# Side-chain changes in a nanobody modelled against a DUF3168 domain-containing protein

Target, a DUF3168 domain-containing protein: MIDVESQIYTPIAVALRETFPGIDVSGEYVKAPSAFPHVSIVEQDNYPTLEHLSTSDKEQFATLMYEVNVYSNKSTSKKSQCRNIMKVIDDLMYQRNFTRISLSPIPNLENASIYRLVARYRAETDGTNLYRR

Starting nanobody: QVQLVESGGGLVQAGGSLRLSCAASGRSLSSDNVGWFRQAPGKEREFVAVVYSYDGDADYAHSVKGRFTISRDNAKNTVYLQMNSLKPEDTAVYYCAVLGPVGADDPRRYWGQGTQVTVSS

A model of the two together, with the target as the first chain:
Amino acid sequence: MIDVESQIYTPIAVALRETFPGIDVSGEYVKAPSAFPHVSIVEQDNYPTLEHLSTSDKEQFATLMYEVNVYSNKSTSKKSQCRNIMKVIDDLMYQRNFTRISLSPIPNLENASIYRLVARYRAETDGTNLYRR
Amino acid sequence: QVQLVESGGGLVQAGGSLRLSCAASGRSLSSDNVGWFRQAPGKEREFVAVVYSYDGDADYAHSVKGRFTISRDNAKNTVYLQMNSLKPEDTAVYYCAVLGPVGADDPRRYWGQGTQVTVSS
């Protein structure tokens, strides 16, 4: 049994805090962050059907999906700040064999001073290793 | 092979000014976030200022905002910390650091050896 969250969340959160002083990083979704910049890195509930057939019942793969949200309210550079933070996350996820499957800004209709980027990432695992598929 | 060398420290009277320099060799700083940190005797190392690579944007610790200015000169591969209105509480060893992204082949952070700043009352 393997704790994939400790292999994914913790190292990324540490790297973000080392790269961006004062960044607020959470492993859980926060609807209205109170500190900026803010990053959430959350495993999604996904039960995709395995896409390959195996002749052994002991050879199984699972799909891991992550949703990453980046928020900034920095008055003159919030879009650039979010893009730079996401670029670092993208590199870190790539190193762990994730593929980015989407990236989009999400409007904050309640507070236009906040800029938000959302990305989704996918990898496959055998419980020990991560594979780009 | 990455080396960061701080300079410009020294003894200064309260209310005075100093400019610290962080010169890099073995790596271009133009694509790096570069920060200044300080450590007073008996205290943990604390953040002072950072200049970001993406547009030269900067952040400051609350205790130095309005008095200190971080800047970058890519042609000289050097980052500066202009310290004005110095107070005795600013006395510390000041370190510069590269805060670049973590890679498979790269160290997480590079530090200089530090430069002493002493502010007398």

In the starting complex, binder CDR3 meets helical target residues E18 and T19, while binder F47, V50, Y52 and L99 cover the adjoining target loop at F20 and P21. Binder Y54 lies against a second target helix, and binder D57 and D59 form salt bridges with target K74.

All structures and outcomes here are computed rather than measured, and real binding may differ. Numbering is sequential along each chain and follows no antibody scheme. Every change is made to the binder, building on the current lead, which is initially the starting nanobody.

## P101->L/V102->L/A104->D

In CDR3, P101 grazes target T19, A104 grazes target Q95, and V102 makes no lasting contact. With these changes included, the binder is predicted to fall far behind the current lead. It has no reliable placement on the target, and the loss cannot be traced to any one change.

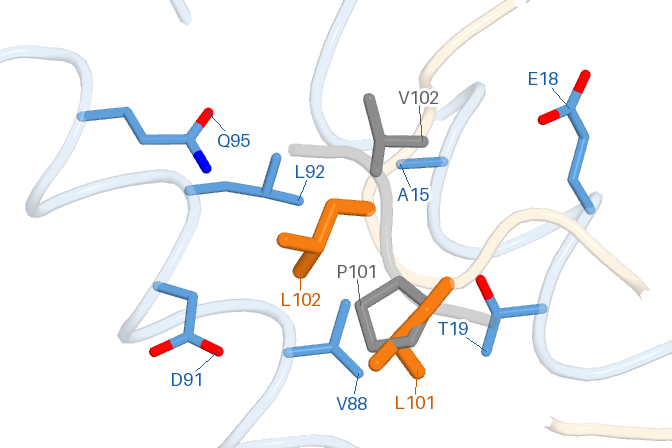
V102->L and P101->L are shown near target T19, L92 and Q95, with old side chains gray, new ones orange and target residues blue. Only one of the repeated predictions is pictured each time, with dashes for its possible hydrogen bonds; some don't hold up in repeat predictions, and the text doesn't count them.

## L99->N

L99 in CDR3 rests against target T19 and P21. The predicted effect of asparagine here is strongly unfavorable for binding. No dependable complex emerges, which suggests that this version of CDR3 relies on the fit of leucine.

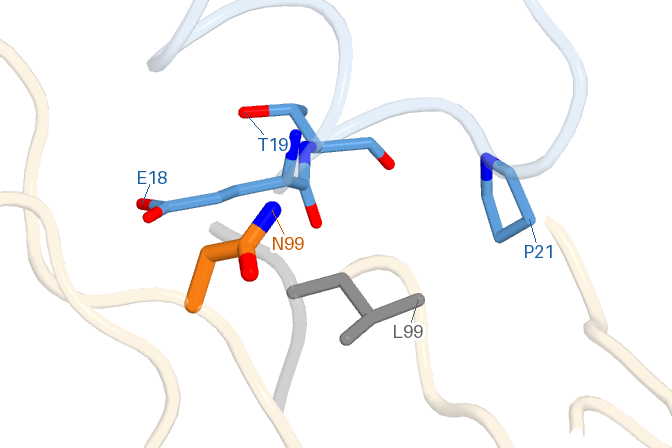
L99->N is overlaid on the earlier pose beside target E18, T19 and P21.

## Y52->S

Y52 in CDR2 packs against target F20. Serine in this part of the binding region strongly disfavors predicted binding. The binder's position becomes uncertain, probably because serine is too small to replace the contact between aromatic rings.

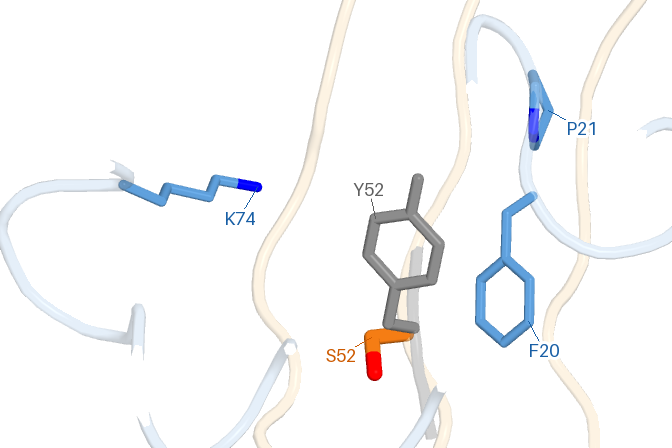
Y52->S is overlaid on the earlier pose beside target F20, P21 and K74.

## Y52->D/Y54->E/P101->I/R108->T

In CDR2, Y52 meets target F20 and Y54 meets target S80, Q81 and N84. In CDR3, P101 and R108 brush target T19 and E18, respectively. These changes compromise predicted affinity. The model cannot place the binder with confidence; exchanging aromatic rings for acids may remove useful packing, though no change is isolated.

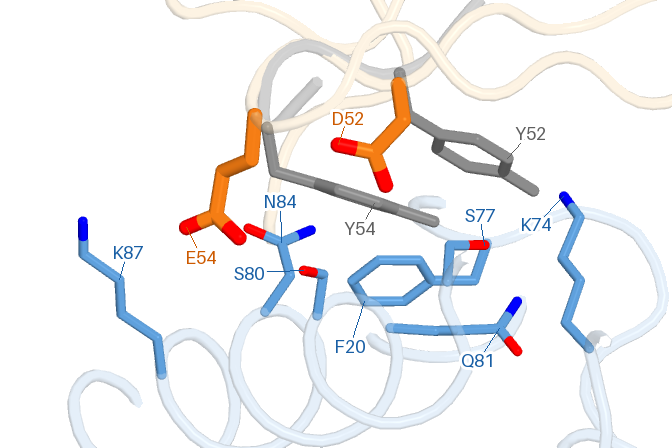
Y52->D and Y54->E are overlaid on the earlier pose near target F20, S80, Q81 and N84.

## L99->T/G103->N

L99 contacts target T19 and P21, and G103, also in CDR3, just reaches target Q95. As long as it carries this pair, the binder is expected to trail the current lead by a wide margin. Its placement is unresolved. Losing leucine may again contribute, as may restricting the backbone at the glycine.

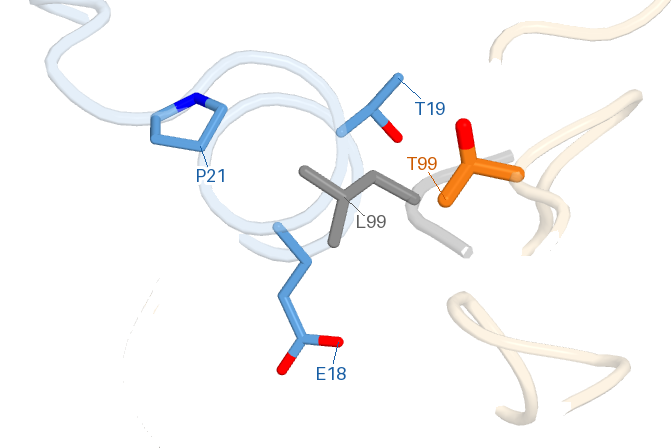
L99->T is shown with target E18, T19 and P21.

## D55->E/R109->W

D55 in CDR2 skims target S77 and S80, while R109 in CDR3 lies against target E18 and hydrogen-bonds to its backbone. The computed effect is strongly favorable for binding, and this design becomes the current lead.

E55 packs against and hydrogen-bonds to target S80, and W109 does the same with target E18. The longer acid plausibly improves reach, while tryptophan offers a broad face and a hydrogen-bond donor, but their contributions are not separated.

The pose also shifts. The backbone of binder S31 now bonds to target K87, binder N33 meets target T19, and binder Y52 reaches target N84. Binder Y54 stops packing against target N84, and binder L99 leaves target P21.

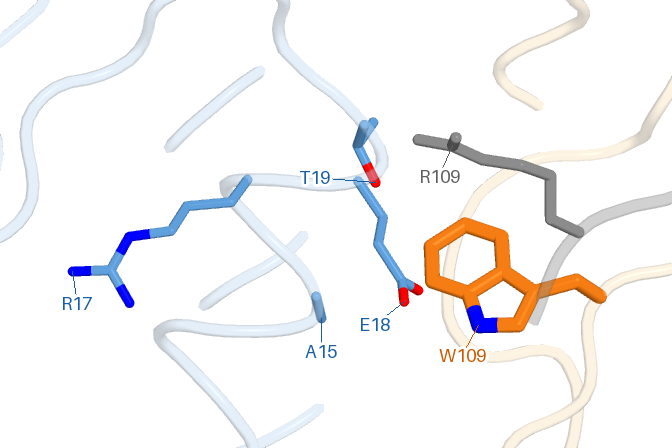
R109->W is shown with target A15, R17, E18 and T19.

## L99->I

L99 now leans on target T19. Isoleucine at this interface position strongly disfavors modelled binding. No trustworthy pose remains, so hydrophobicity alone seems insufficient; branching close to the backbone may fit poorly.

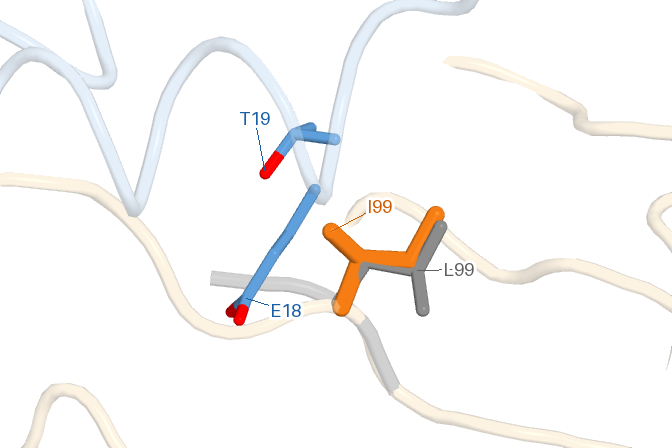
L99->I is overlaid on the earlier pose beside target E18 and T19.

## S31->N/E55->V/L99->Y

S31 in CDR1 bonds through its backbone to target K87, E55 bonds to target S80, and L99 touches target T19. The changes severely compromise predicted affinity. In a shifted pose, none of the new residues holds a steady contact, and binder N33, Y54 and P101 lose interactions with target T19, R83 and L92, respectively. Valine cannot replace the glutamate's hydrogen bond, and tyrosine may be too bulky.

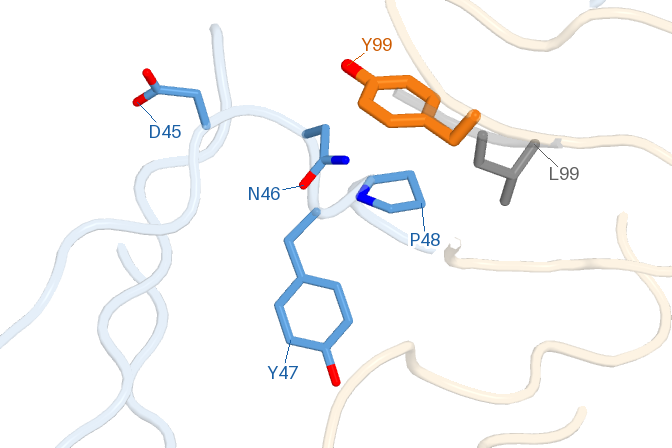
L99->Y is shown near target D45, N46, Y47 and P48, with the old binder overlaid on the new pose.

## N33->Q

N33 in CDR1 sits against target T19. With glutamine included, the binder is predicted to underperform the current lead by far. It finds no clear placement. Since the amide is retained, the extra length is the likely problem.

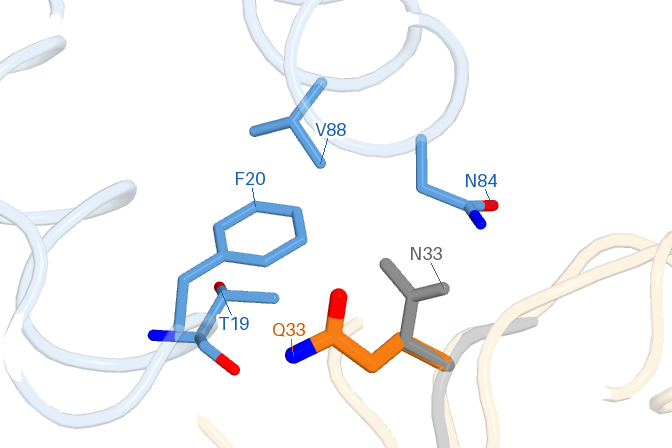
N33->Q is overlaid on the earlier pose near target T19, F20, N84 and V88.

## Y52->F/P101->M

Y52 touches target T19, F20 and N84, and P101 rests on target V88 and L92. The expected effect is strongly unfavorable for binding. The complex is too uncertain to show whether the cause is the missing tyrosine hydroxyl, the loss of proline's rigidity, or both.

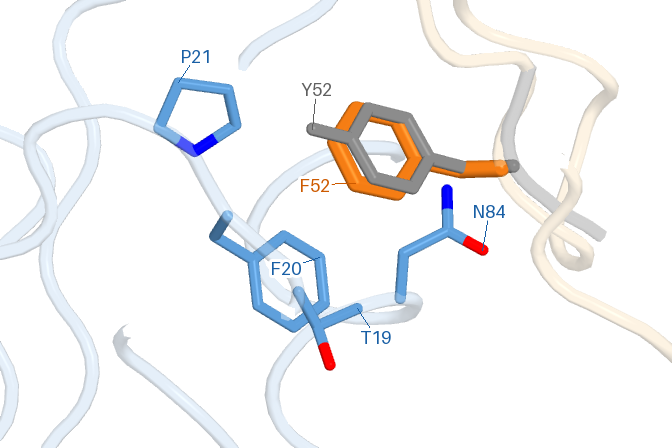
Y52->F is overlaid on the earlier pose near target T19, F20 and N84.

## Y52->R/S53->T/Y54->G/G100->R

Y52 contacts target T19, F20 and N84. Y54 lies along target S80 and R83, bonding to the latter, and the binder backbone at S53 and Y54 bonds to target N84. G100 in CDR3 grazes target T19. These changes within the binding region strongly disfavor predicted binding. No reliable pose is found, plausibly because CDR2 loses much of its aromatic surface.

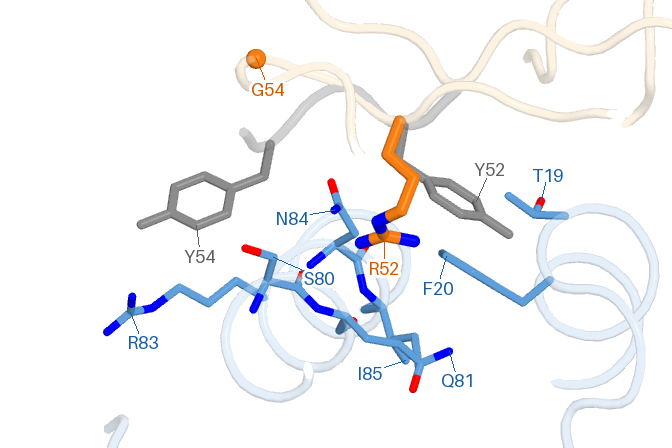
Y52->R and Y54->G are overlaid on the earlier pose near target F20, S80, R83 and N84.

## D105->G

D105 in CDR3 has no persistent target contact. The change boosts predicted affinity and is carried into the current lead. Glycine makes no steady contact either, and binder G103 loses a backbone hydrogen bond to target Q95. The contacts do not explain the gain, which might reflect a freer loop or the removal of a charge.

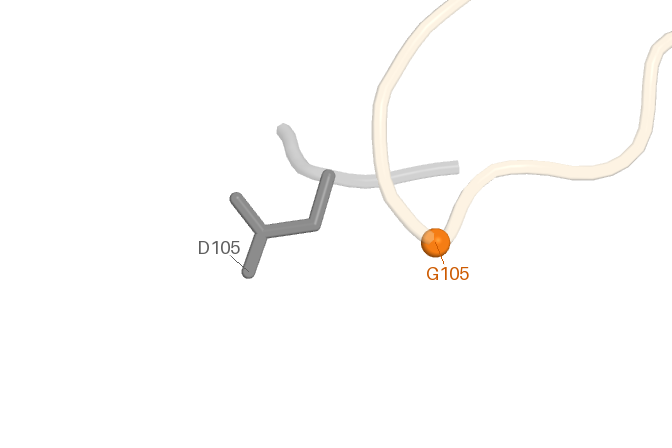
D105->G is shown with no target residue close enough to draw.

## L99->N/P101->L/P107->I

Within CDR3, L99 now only brushes target E18 and T19, P101 sits on target L92, and P107 has no stable contact. With these changes included together, the binder is predicted to outbind the current lead, which it replaces.

N99 packs against and hydrogen-bonds to target T19, L101 meets target Q95, and I107 covers hydrophobic target V88 and L92. The backbone of binder G105 gains a bond to target R96, and binder W109 trades its bond to target E18 for one to that residue's backbone. Binder N33 and Y52 stop packing against target T19.

L99->N alone and P101->L in another combination are both predicted to fare far worse in the starting nanobody. Here, I107 may anchor a rearranged loop that lets asparagine reach a polar partner, although no design isolates that effect.

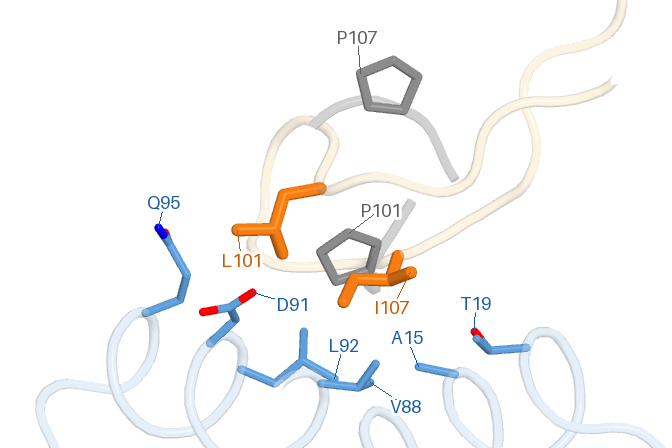
P101->L and P107->I are shown with target V88, L92 and Q95.

## Y54->G/D59->S/L101->Y/I107->T

Y54 engages target R83 and N84, D59 in CDR2 pairs with target K74, L101 touches target Q95, and I107 covers target V88 and L92. These changes sharply reduce computed affinity. The binder has no settled position, probably because a salt bridge and packing in both loops are disturbed at once.

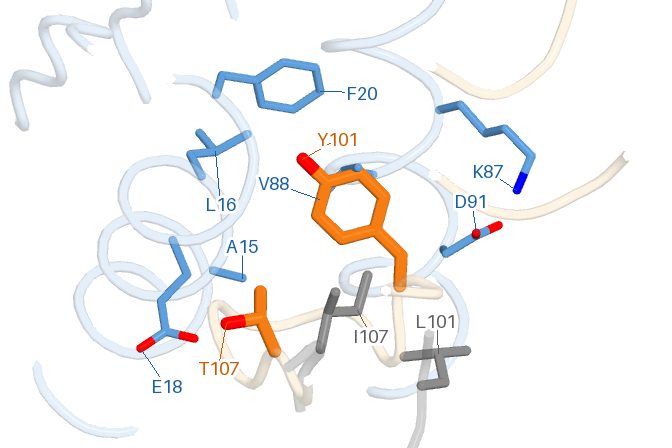
I107->T and L101->Y are overlaid on the earlier pose near target A15, K87, V88 and D91.

## S28->T/G56->S/G100->L/D106->T

S28 in CDR1, G56 in CDR2 and G100 in CDR3 lack steady contacts, while D106 in CDR3 skims target P11, L92 and R96. Together, these changes in the binding loops favor predicted binding, and the design becomes the current lead.

Of the new residues, only T106 engages the target, packing against target P11 and hydrogen-bonding to the backbone of target P11 and A15. Binder I107 moves from target V88 to A15, binder R108 forms a salt bridge with target E18, and binder N33 regains target T19. Threonine can donate a hydrogen bond where aspartate cannot, a plausible explanation, though the other changes may help shape the loops.

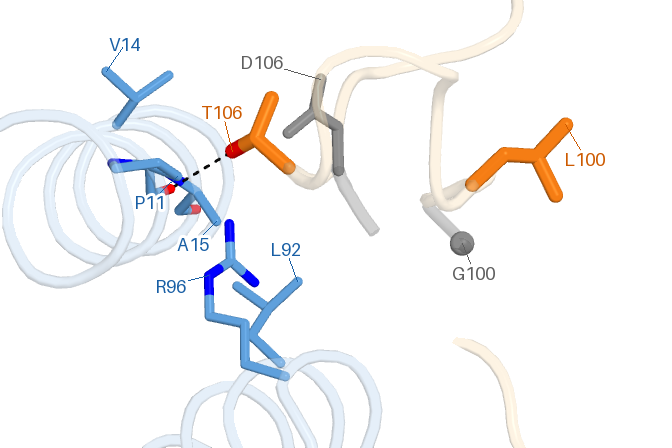
D106->T and G100->L are shown with target P11, A15, L92 and R96.

## N33->Q/Y52->G

N33 touches target T19, and Y52 lies against target F20 and N84. The pair severely compromises expected affinity. No credible pose results, consistent with the earlier costs of lengthening binder residue 33 and shrinking residue 52 separately.

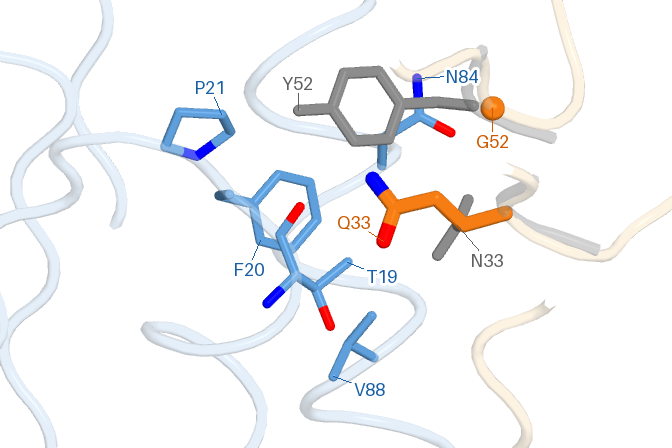
N33->Q and Y52->G are overlaid on the earlier pose near target T19, F20 and N84.

## Y52->H/D57->W/I107->V

Y52 meets target F20 and N84, and I107 meets target A15 and L92. D57 in CDR2 pairs with target K74, bonds to target S77 and rests on target S80. As long as these changes are included, the binder is predicted to lag far behind the current lead. Its placement is uncertain. Tryptophan cannot preserve the salt bridge, and the smaller histidine and valine may pack less fully.

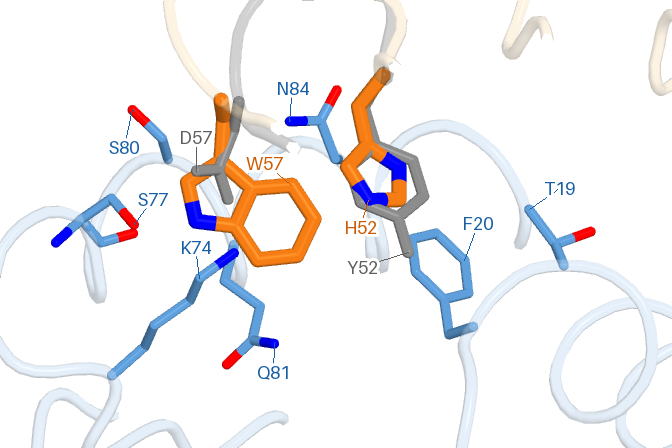
D57->W and Y52->H are overlaid on the earlier pose near target F20, K74, S77 and S80.

## Y54->F/D57->E/N99->D/W109->Y

Y54 contacts target S80, R83 and N84, and D57 contacts target K74, S77 and S80. N99 bonds to target T19, and W109 to target E18. The predicted effect is strongly unfavorable for binding.

The binder adopts a different pose. F54 lies against target K79, L103, P105 and L117, with a backbone bond to target L103, and E57 grazes target R83 and L103. D99 bonds to target S102, and Y109 touches target I101. These chemically modest changes apparently add up to a poor fit at the original site.

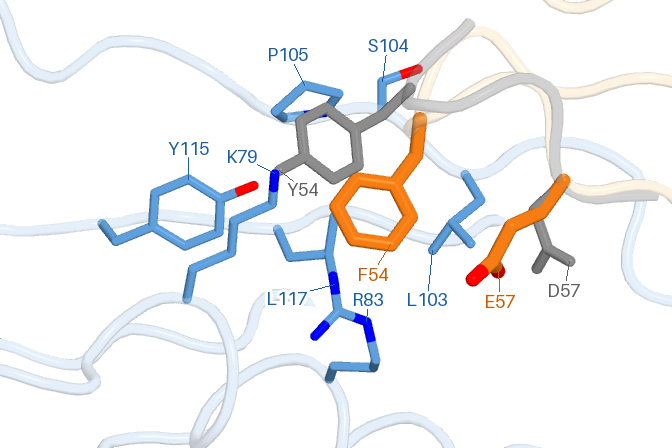
Y54->F and D57->E are shown near target K79, R83, L103 and P105, with the old binder overlaid on the new pose.

## The final design and what the predictions favor

The best design carries S28->T/D55->E/G56->S/L99->N/G100->L/P101->L/D105->G/D106->T/P107->I/R109->W. It is predicted to bind far better than the starting nanobody, through a confidently modelled interface.

Final nanobody: QVQLVESGGGLVQAGGSLRLSCAASGRTLSSDNVGWFRQAPGKEREFVAVVYSYESDADYAHSVKGRFTISRDNAKNTVYLQMNSLKPEDTAVYYCAVNLLVGAGTIRWYWGQGTQVTVSS

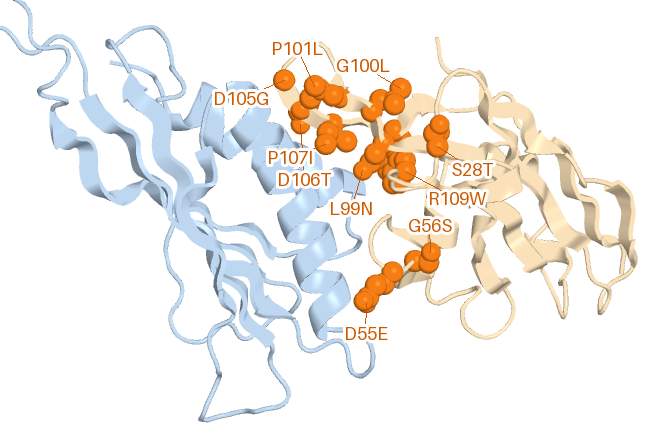
The final complex is shown with the target pale blue, the binder pale orange and side chains that differ from the start as orange spheres.

In CDR2, the predictions favor aromatic packing beside acidic side chains. Binder Y52 meets target F20 and N84, binder Y54 lies along target S80 and R83, binder E55 bonds to target S80, and binder D57 and D59 pair with target K74. Nearby, binder framework residue F47 covers target P21, and the short amide of binder N33 fits against target T19.

In CDR3, they favor a hydroxyl at binder 106 for the target backbone at P11 and A15, a hydrophobic side chain at binder 107 for target A15 and L92, and binder R108 and W109 around target E18. Binder L101 and G105 extend the interface to target Q95 and R96. Most of these gains arise in combinations, so individual roles are inferred. Binder position 99 depends on its surroundings: leucine is preferred in the earlier loop, and asparagine appears in an improved design only alongside L101 and I107.

The predictions argue against shrinking binder Y52, lengthening N33 or placing isoleucine at 99. Combined changes also caution against stripping the ring from binder Y54, removing the CDR2 acids, or assuming that similar side chains are interchangeable at this interface.